Mutating an antibody against a RING domain

The surface covered by this antibody Fv was a stretch of loops and a neighbouring helix on a RING-type E3 ubiquitin transferase from Selaginella moellendorffii. Cysteines, prolines and a tryptophan lay there, with charged side chains around them. All structures and binding outcomes here were computed from modelled interfaces, and none was measured.

Target sequence: MDSVVLPLELYSVRERGREECPICLGEFGDGQEVTVLPKCKHFYHRDCLSSWLFRQPTCPLCRCSLRHEPTELKRL

Starting antibody: VH: EVQLVESGGGLVQPGGSLRLSCAASGFTSTSAKIHWVRQAPGKGLEWVGWIRPDDGDTDYADSVKGRFTISADTSKNTAYLQMNSLRAEDTAVYYCARRDGPKHYWGQGTLVTVSS VL: DIQMTQSPSSLSASVGDRVTITCRASQDIIFKLAWYQQKPGKAPKLLIYSTFLLQSGVPSRFSGSGSGTDFTLTISSLQPEDFATYYCQQVLSYPYTFGQGTKVEIK

Here is the predicted structure of the unmutated complex.
């Protein structure tokens, strides 16, 4: 868990609109913790993305490799 | 605790109408979409449509578009499925389903039988 | 609409067996695939979302794999309570279509 610490951002409906987390399909609400991926800018609930990255070192939507993952995962 | 309870199912003739209710209780958020899903006897699951209660936005499967209307009364935490121009192929158990955070809740279902 | 095809339609297995169910989408759905379990007379229960992720309270003997168009649900050691019908569902775009179901019978 501590080896995969994702950056935190608090969701704002005013700034980002009414969107659902692509992982859990739950709506994002004001003040919820999200992570915005630096390369593709896709965003998810922080906890949902953490669970995903434990299984798969890629963006769920675009499948691009994530730089902050352990080095061996970049080959996948 | 967190519950969804459907009601209003029954026997109806082709061409008839029926209104189902989906009563929600115990949810942390009252704005999450409520989905309707149906299952014909011995068959699989079919998505029917959804409503977002706080703004009334909806969407429908093509098979029911124009005949079914989903509405909500937020003061009662209840969604409704108004079914008009019913056909035999609408015979099914109708479920409502809703997320509350990461959890996904379903009601017990209510049976609608369309038969002469 | 995106069509979902499950295989097999039914199977019989013994307690302790490894069971594999497959689901194929008619077009790329990325990882937007859910698996449900339904026991007779009961509502469906979400097992797995986003292809891999177990819903809270689901036993670890259930696992999901795949991407794109080909997906698999695996039960590593079948238990008596796993007698049920299993459905996949794509959640990429409305209408959120389901597979036709796979009935798992315990011998």
């Amino acid at each position: 868990m501590d080896s995969v610490v994702l950056p935190l951002e608090l969701y704002s409906v005013r700034e980002r609109g009414r969107e659902e987390c692509p992982i859990c399909l739950g709506e994002f609400g004001d003040g919820q913790e999200v992570t915005v991926l630096p390369k593709c800018k896709h965003f998810y609930h922080r906890d949902c993305l953490s669970s995903w990255l434990f299984r798969q070192p890629t963006c769920p939507l675009c499948r691009c490799s994530l730089r902050h993952e352990p080095t061996e995962l970049k080959r996948l | 605790e967190v519950q969804l309870v459907e009601s209003g199912g029954g026997l109806v003739q082709p061409g008839g109408s029926l209104r189902l209710s989906c009563a929600a209780s115990g949810f942390t958020s009252t704005s999450a979409k409520i989905h309707w899903v149906r299952q014909a006897p011995g068959k699989g699951l079919e998505w029917v449509g959804w409503i977002r209660p706080d703004d009334g936005d909806t969407d429908y499967a093509d098979s029911v578009k124009g005949r079914f209307t989903i509405s909500a009364d937020t003061s009662k935490n209840t969604a409704y499925l108004q079914m008009n121009s019913l056909r035999a192929e609408d015979t099914a158990v109708y479920y409502c389903a809703r997320r509350d955070g990461p959890k996904h809740y379903w009601g017990q279902g209510t049976l609608v039988t369309v038969s002469s | 609409d995106i069509q979902m095809t499950q295989s097999p339609s039914s199977l019989s297995a013994s307690v302790g067996d490894r069971v594999t169910i497959t689901c194929r989408a008619s077009q790329d759905i990325i990882f937007k695939l859910a698996w449900y379990q339904q026991k007779p007379g009961k509502a469906p229960k979400l097992l797995i979302y986003s292809t891999f992720l177990l819903q809270s309270g689901v036993p670890s003997r259930f696992s999901g794999s795949g991407s794109g168009t080909d997906f698999t649900l695996t039960i590593s050691s079948l238990q008596p309570e796993d007698f049920a019908t299993y459905y996949c569902q794509q959640v990429l775009s409305y209408p959120y279509t389901f597979g036709q179901g796979t009935k798992v019978e315990i011998k």

Numbering runs sequentially along each chain. Residues labelled heavy or light belong to the antibody, and each trial was compared with the parent, the best design up to that point.

In the first trial, light Ile30 to Leu and light Tyr96 to Arg probably made little difference to binding, as modelled. In CDR-L1, leucine lay against target Arg63 as isoleucine had, while position 96 in CDR-L3 only grazed target Leu25 with either side chain. Light Phe31 lost contact with target Pro60. The starting design remained the parent.

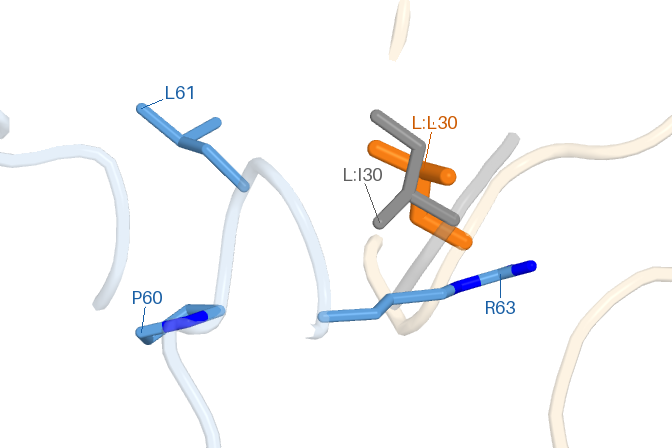
Light Ile30 to Leu near target Pro60, Leu61 and Arg63, with the old side chain gray, the new one orange and target residues blue. These views use one predicted model apiece and draw its polar contacts as dashes; only those that persist from model to model count as bonds in the text.

Adding heavy Asp55 to Ala, light Ser50 to Trp and light Phe52 to Tyr was expected to weaken binding. Heavy Asp55 in CDR-H2 had formed a salt bridge with target Arg18. In CDR-L2, Ser50 had hydrogen-bonded to the backbone of target Ile23, and Phe52 had rested on target Trp52, Arg55 and Gln56. The variant could not be placed reliably, perhaps because tryptophan crowded the serine's site, and it was dropped.

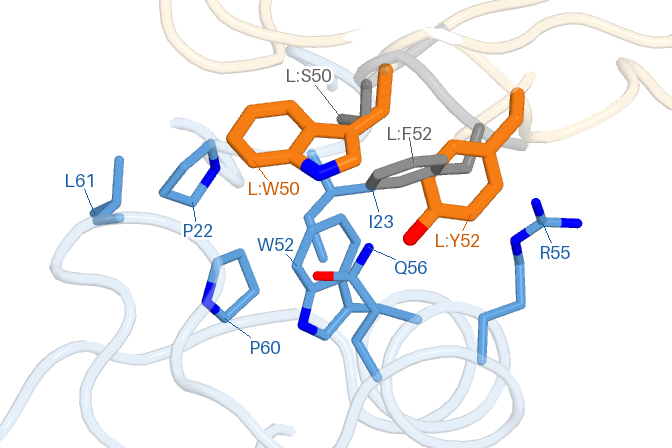
Light Ser50 to Trp and Phe52 to Tyr beside target Ile23, Trp52, Arg55 and Gln56.

For heavy Ser31 to Tyr with light Tyr49 to Arg, the prediction was a large decrease in binding. Heavy Ser31 in CDR-H1 had only brushed target Glu27, whereas light Tyr49, a framework residue, had covered target Ile23 and Cys24. Replacing that ring with a charge may have been costly, but the model gave no dependable complex to inspect. Neither mutation was kept.

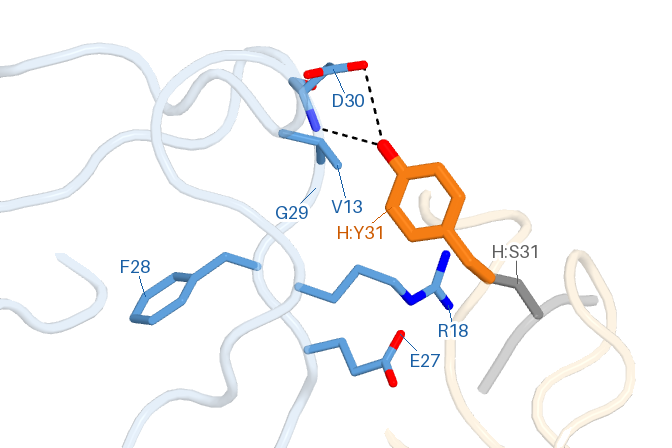
Heavy Ser31 to Tyr near target Arg18 and Glu27.

Heavy Asp54 to Asn, Asp55 to Glu and Arg99 to Ile left predicted binding about the same. In CDR-H2, Asn54 gave up the salt bridge to target Arg18, while Glu55 kept its own and added packing. In CDR-H3, Ile99 still met target Leu25 but could not replace arginine's hydrogen bond to the target Cys24 backbone. Gains and losses may have cancelled, and the parent stayed.

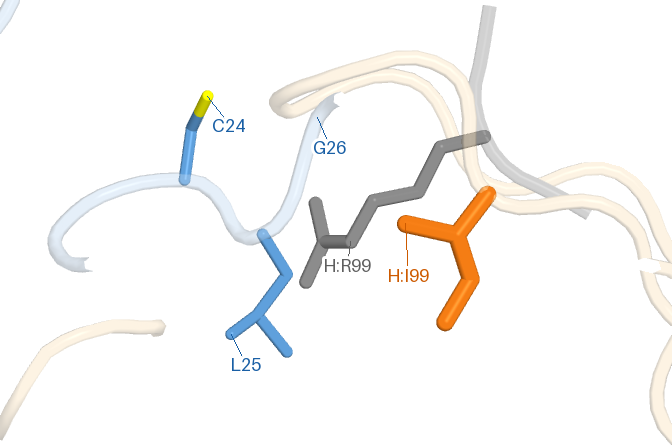
Heavy Arg99 to Ile beside target Cys24, Leu25 and Gly26.

Introducing light Phe31 to Arg, Tyr49 to Phe and Ser50 to Arg was expected to make binding much weaker. Light Phe31 in CDR-L1 had sat against target Trp52 and Pro60, next to the patch held by light 49 and 50. No convincing binding mode emerged, plausibly because long, charged side chains suited this nonpolar surface poorly. The set was discarded.

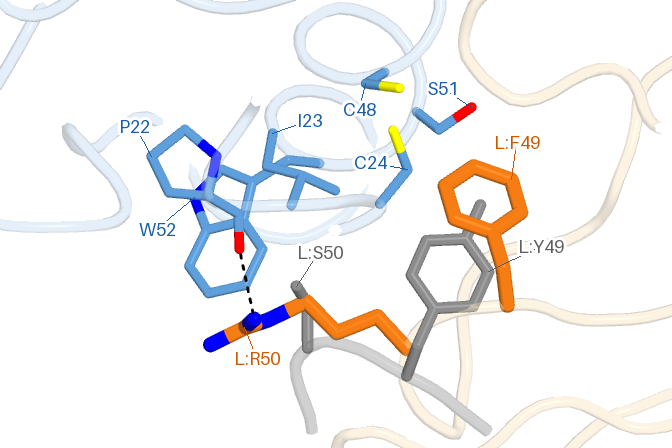
Light Ser50 to Arg and Tyr49 to Phe near target Ile23, Cys24 and Trp52.

The predicted effect of light Ile30 to Leu with light Lys32 to Arg was an increase in binding. Leu30 now packed against target Leu61 instead of Arg63, a natural hydrophobic pairing. Arg32, also in CDR-L1, skimmed target Pro22 and Leu25 as lysine had, and just reached Leu61. Heavy Lys33 and Asp54 gained packing against target Glu20 and Arg18, respectively, though light Phe31 lost target Pro60. Since Leu30 had earlier appeared in a neutral pair, it could not be credited alone. This became the parent.

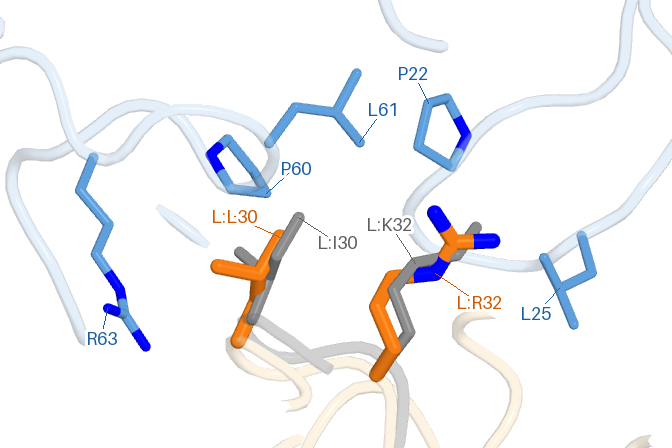
Light Ile30 to Leu and Lys32 to Arg near target Pro22, Leu25, Leu61 and Arg63.

Heavy Pro102 to Ile with light Ser50 to Asp was predicted to impair binding severely. The CDR-H3 proline had hardly touched target Cys24 but may have shaped its loop. The serine had bonded to the target Ile23 backbone and nestled against target Trp52, an awkward place to bury a carboxylate. The variant's position on the target was uncertain, and it was set aside.

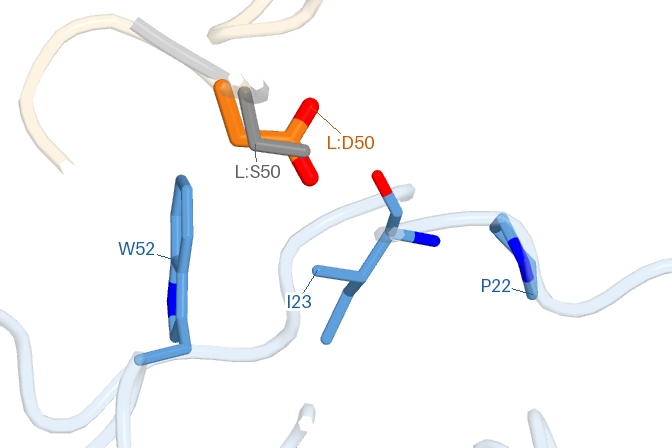
Light Ser50 to Asp beside target Pro22, Ile23 and Trp52.

Adding heavy Arg99 to Tyr and light Asp28 to Gln was expected to loosen binding. Tyr99 retained target Leu25 but lost both the packing and the backbone hydrogen bond at target Cys24. In CDR-L1, neutral Gln28 reduced a salt bridge with target Arg63 to a glancing contact. Nothing evidently made up for these losses, and the parent was unchanged.

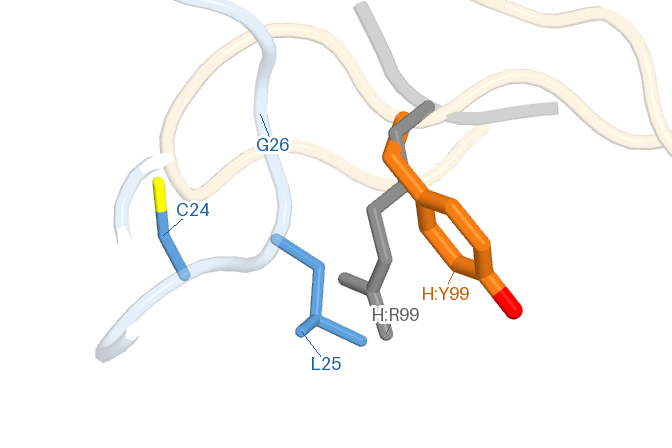
Heavy Arg99 to Tyr beside target Cys24, Leu25 and Gly26.

For heavy Gly101 to His, light Asp28 to Leu and light Tyr49 to Phe, the computed change was an increase in binding. The CDR-H3 glycine had scarcely reached the target, but histidine packed against target Cys24, His45 and Asp47 and hydrogen-bonded to Asp47. Phe49 kept the tyrosine's contacts, and light Phe31 regained target Pro60. Meanwhile, Leu28 let go of target Arg63, and heavy Arg99 lost its backbone bond and its hold on target Leu25. The histidine seemed the likeliest contributor, though it was not tested alone. All three were carried forward.

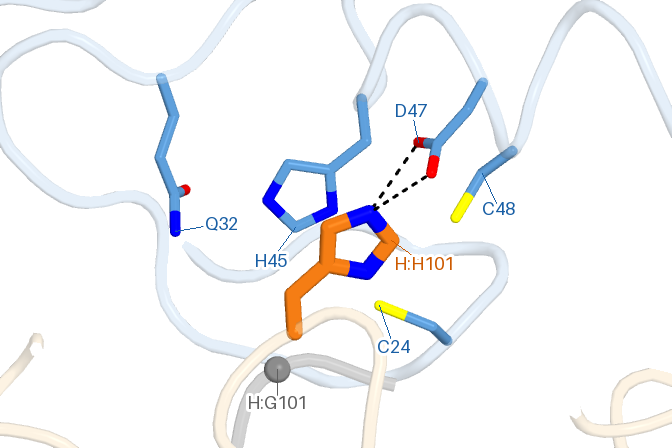
Heavy Gly101 to His near target Cys24, His45 and Asp47.

Heavy Asp55 to Gly with light Arg32 back to Lys was predicted to improve binding. The restored lysine hydrogen-bonded to the backbone of target Pro22, which arginine had only skimmed. Glycine abandoned the packing and salt bridge at target Arg18, so that pairing appeared dispensable, perhaps because heavy Asp54 still engaged the same arginine. This variant became the parent.

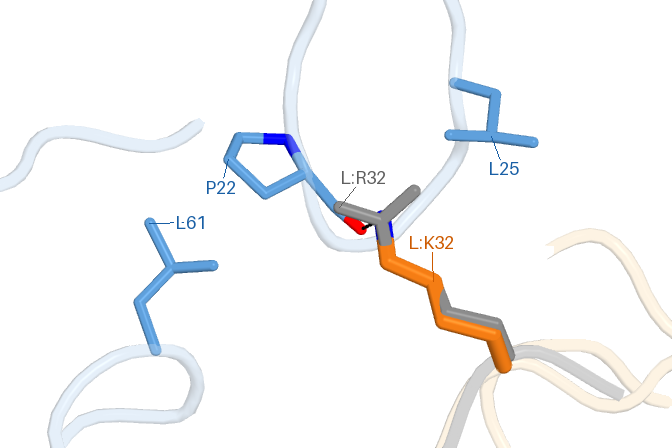
Light Arg32 to Lys near target Pro22, Leu25 and Leu61.

Introducing heavy Lys33 to His and light Phe31 to Trp was expected to make binding weaker. In CDR-H1, His33 offered target Glu20 a hydrogen bond in place of lysine's salt bridge and packing. The light-chain tryptophan kept target Pro22, Trp52 and Pro60 and added Ile23. Either the lost charge pair outweighed that gain or the larger ring fitted less well. Neither was retained.

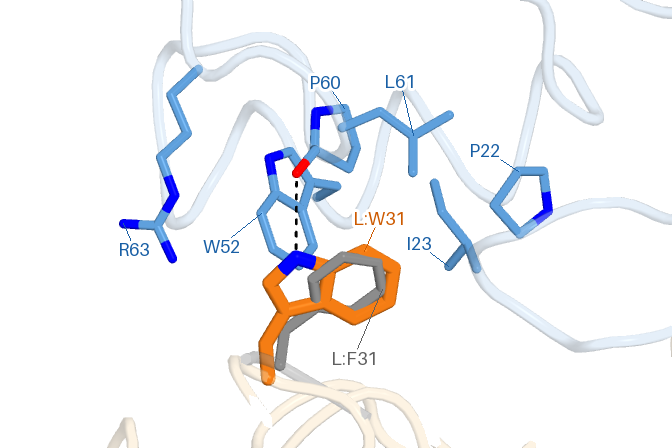
Light Phe31 to Trp among target Pro22, Ile23, Trp52 and Pro60.

With heavy His101 to Tyr and light Phe49 to Tyr, predicted binding decreased. Tyr101 still hydrogen-bonded to target Asp47 and touched His45, but traded Cys24 for Cys48. Tyr49 made the same contacts as phenylalanine, and heavy Arg99 recovered its bond to the target Cys24 backbone. These contacts did not clearly explain the decline. The parent stood.

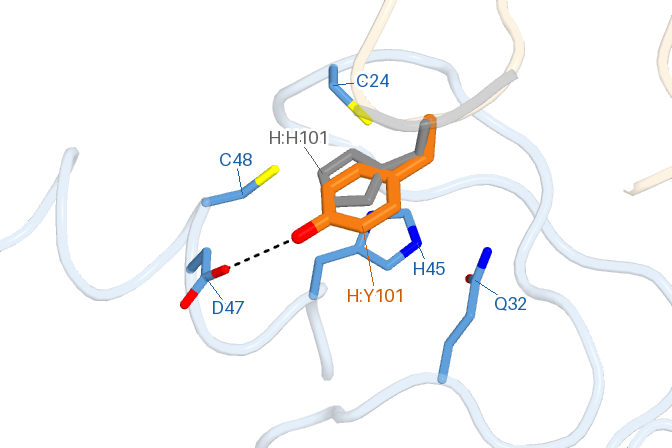
Heavy His101 to Tyr near target Cys24, His45, Asp47 and Cys48.

Heavy Arg99 to Trp with His101 to Ile greatly impaired modelled binding. Tryptophan only brushed target Cys24 and Gly26, where arginine had packed. Isoleucine kept target Cys24 but lost His45 and, having no polar group, the bond to Asp47. Light Lys32 also lost its bond to target Pro22. This region seemed to need more than hydrophobic bulk, and the pair was dropped.

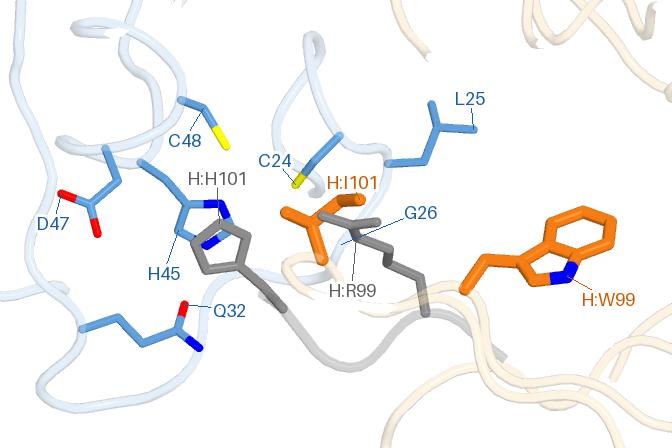
Heavy His101 to Ile and Arg99 to Trp near target Cys24, Gly26, His45 and Asp47.

Adding heavy Ala32 to Ser, heavy His101 to Gly and light Phe49 to Tyr was expected to weaken binding substantially. In CDR-H1, Ser32 lost the bond that alanine's backbone had made to target Glu27. Gly101 gave up target His45 and Asp47, while Tyr49 preserved its packing. Heavy Arg99 regained its earlier contacts, apparently without compensating. The result fitted an important role for the histidine without isolating it, and the parent was kept.

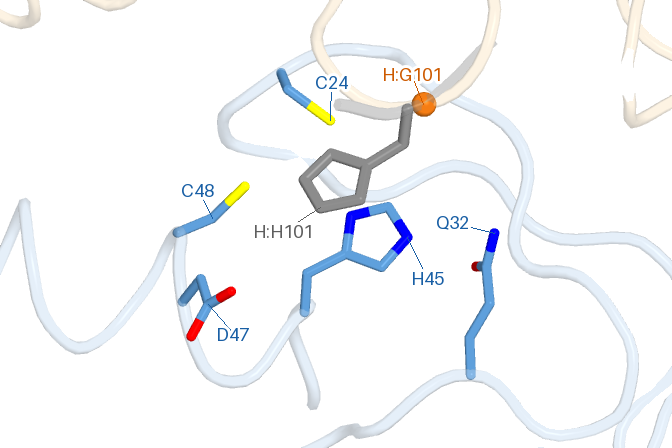
Heavy His101 to Gly near target Cys24, His45 and Asp47.

The prediction for heavy Ser31 to Ala, light Phe52 to Leu and light Leu53 to Arg was a steep decrease in binding. Heavy Ser31 had by now been hydrogen-bonding to target Arg18. In CDR-L2, Phe52 had covered target Trp52, Arg55 and Gln56, and Leu53 had met target Ser51 and Trp52. Losing the ring and adding a charge near target Arg55 may have disrupted that packing, but no trustworthy complex resulted. The mutations were not adopted.

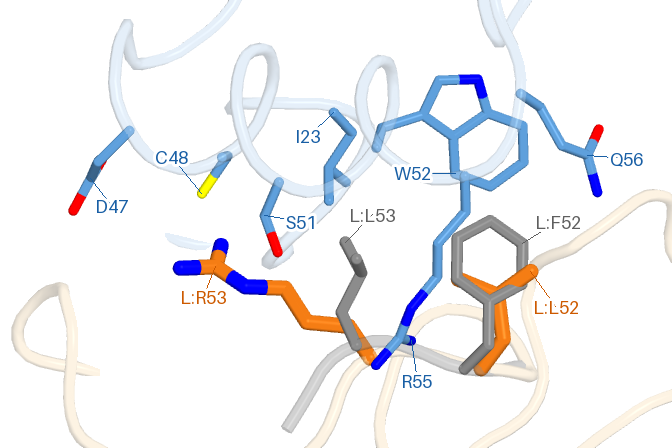
Light Phe52 to Leu and Leu53 to Arg beside target Ser51, Trp52, Arg55 and Gln56.

Heavy Ser29 to Val with light Phe31 to Tyr was predicted to make binding far worse. Heavy 29 in CDR-H1 had no lasting target contact either way. Light Tyr31 kept target Trp52 but lost Pro22 and Pro60, and heavy Arg99 shifted from target Cys24 and Gly26 to Leu25. The added hydroxyl may have fitted badly among the prolines, although an indirect effect of the valine remained possible. The parent was retained.

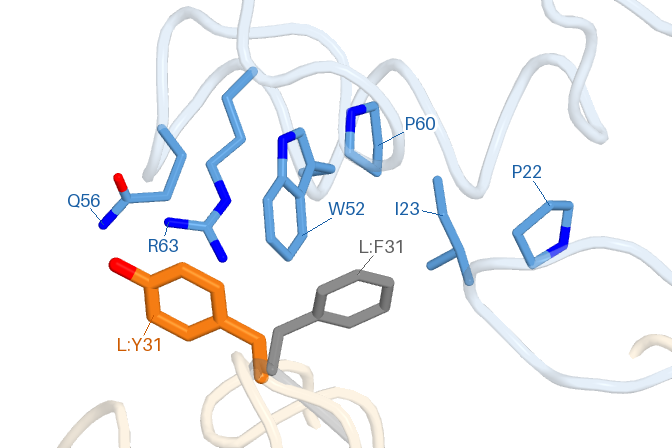
Light Phe31 to Tyr among target Pro22, Trp52 and Pro60.

The best design came from the tenth trial and carried heavy Asp55 to Gly and Gly101 to His, with light Asp28 to Leu, Ile30 to Leu and Tyr49 to Phe. Its predicted binding was far better than that of the starting antibody, although confidence in the modelled interface was only moderate.

Final antibody: VH: EVQLVESGGGLVQPGGSLRLSCAASGFTSTSAKIHWVRQAPGKGLEWVGWIRPDGGDTDYADSVKGRFTISADTSKNTAYLQMNSLRAEDTAVYYCARRDHPKHYWGQGTLVTVSS VL: DIQMTQSPSSLSASVGDRVTITCRASQLILFKLAWYQQKPGKAPKLLIFSTFLLQSGVPSRFSGSGSGTDFTLTISSLQPEDFATYYCQQVLSYPYTFGQGTKVEIK

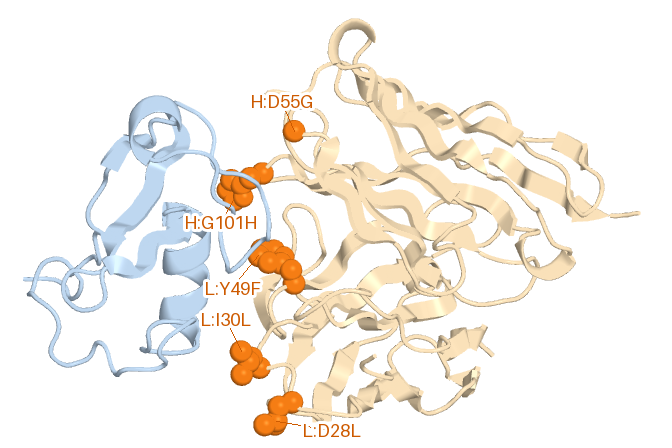
The whole final complex, with the target pale blue, the antibody pale orange and side chains that differ from the start as orange spheres.

Mutations always came in groups, so preferences at single positions remained inferences. Over target Pro22, Ile23, Cys24, Trp52 and Pro60, the predictions favored phenylalanines at light 31, 49 and 52, leucine at light 53 and a small serine at light 50, with light Val91 against target Leu25. Around this core they favored well-placed polar groups: heavy His101 for target Asp47, heavy Lys33 for Glu20, heavy Asp54 and Ser31 for Arg18, and light Lys32 for the Pro22 backbone. The salt bridges from heavy 55 and light 28 appeared expendable. The predictions argued against charges in the nonpolar core, larger side chains at light 31 or 50, aromatics in place of heavy Arg99, and giving up the histidine at heavy 101.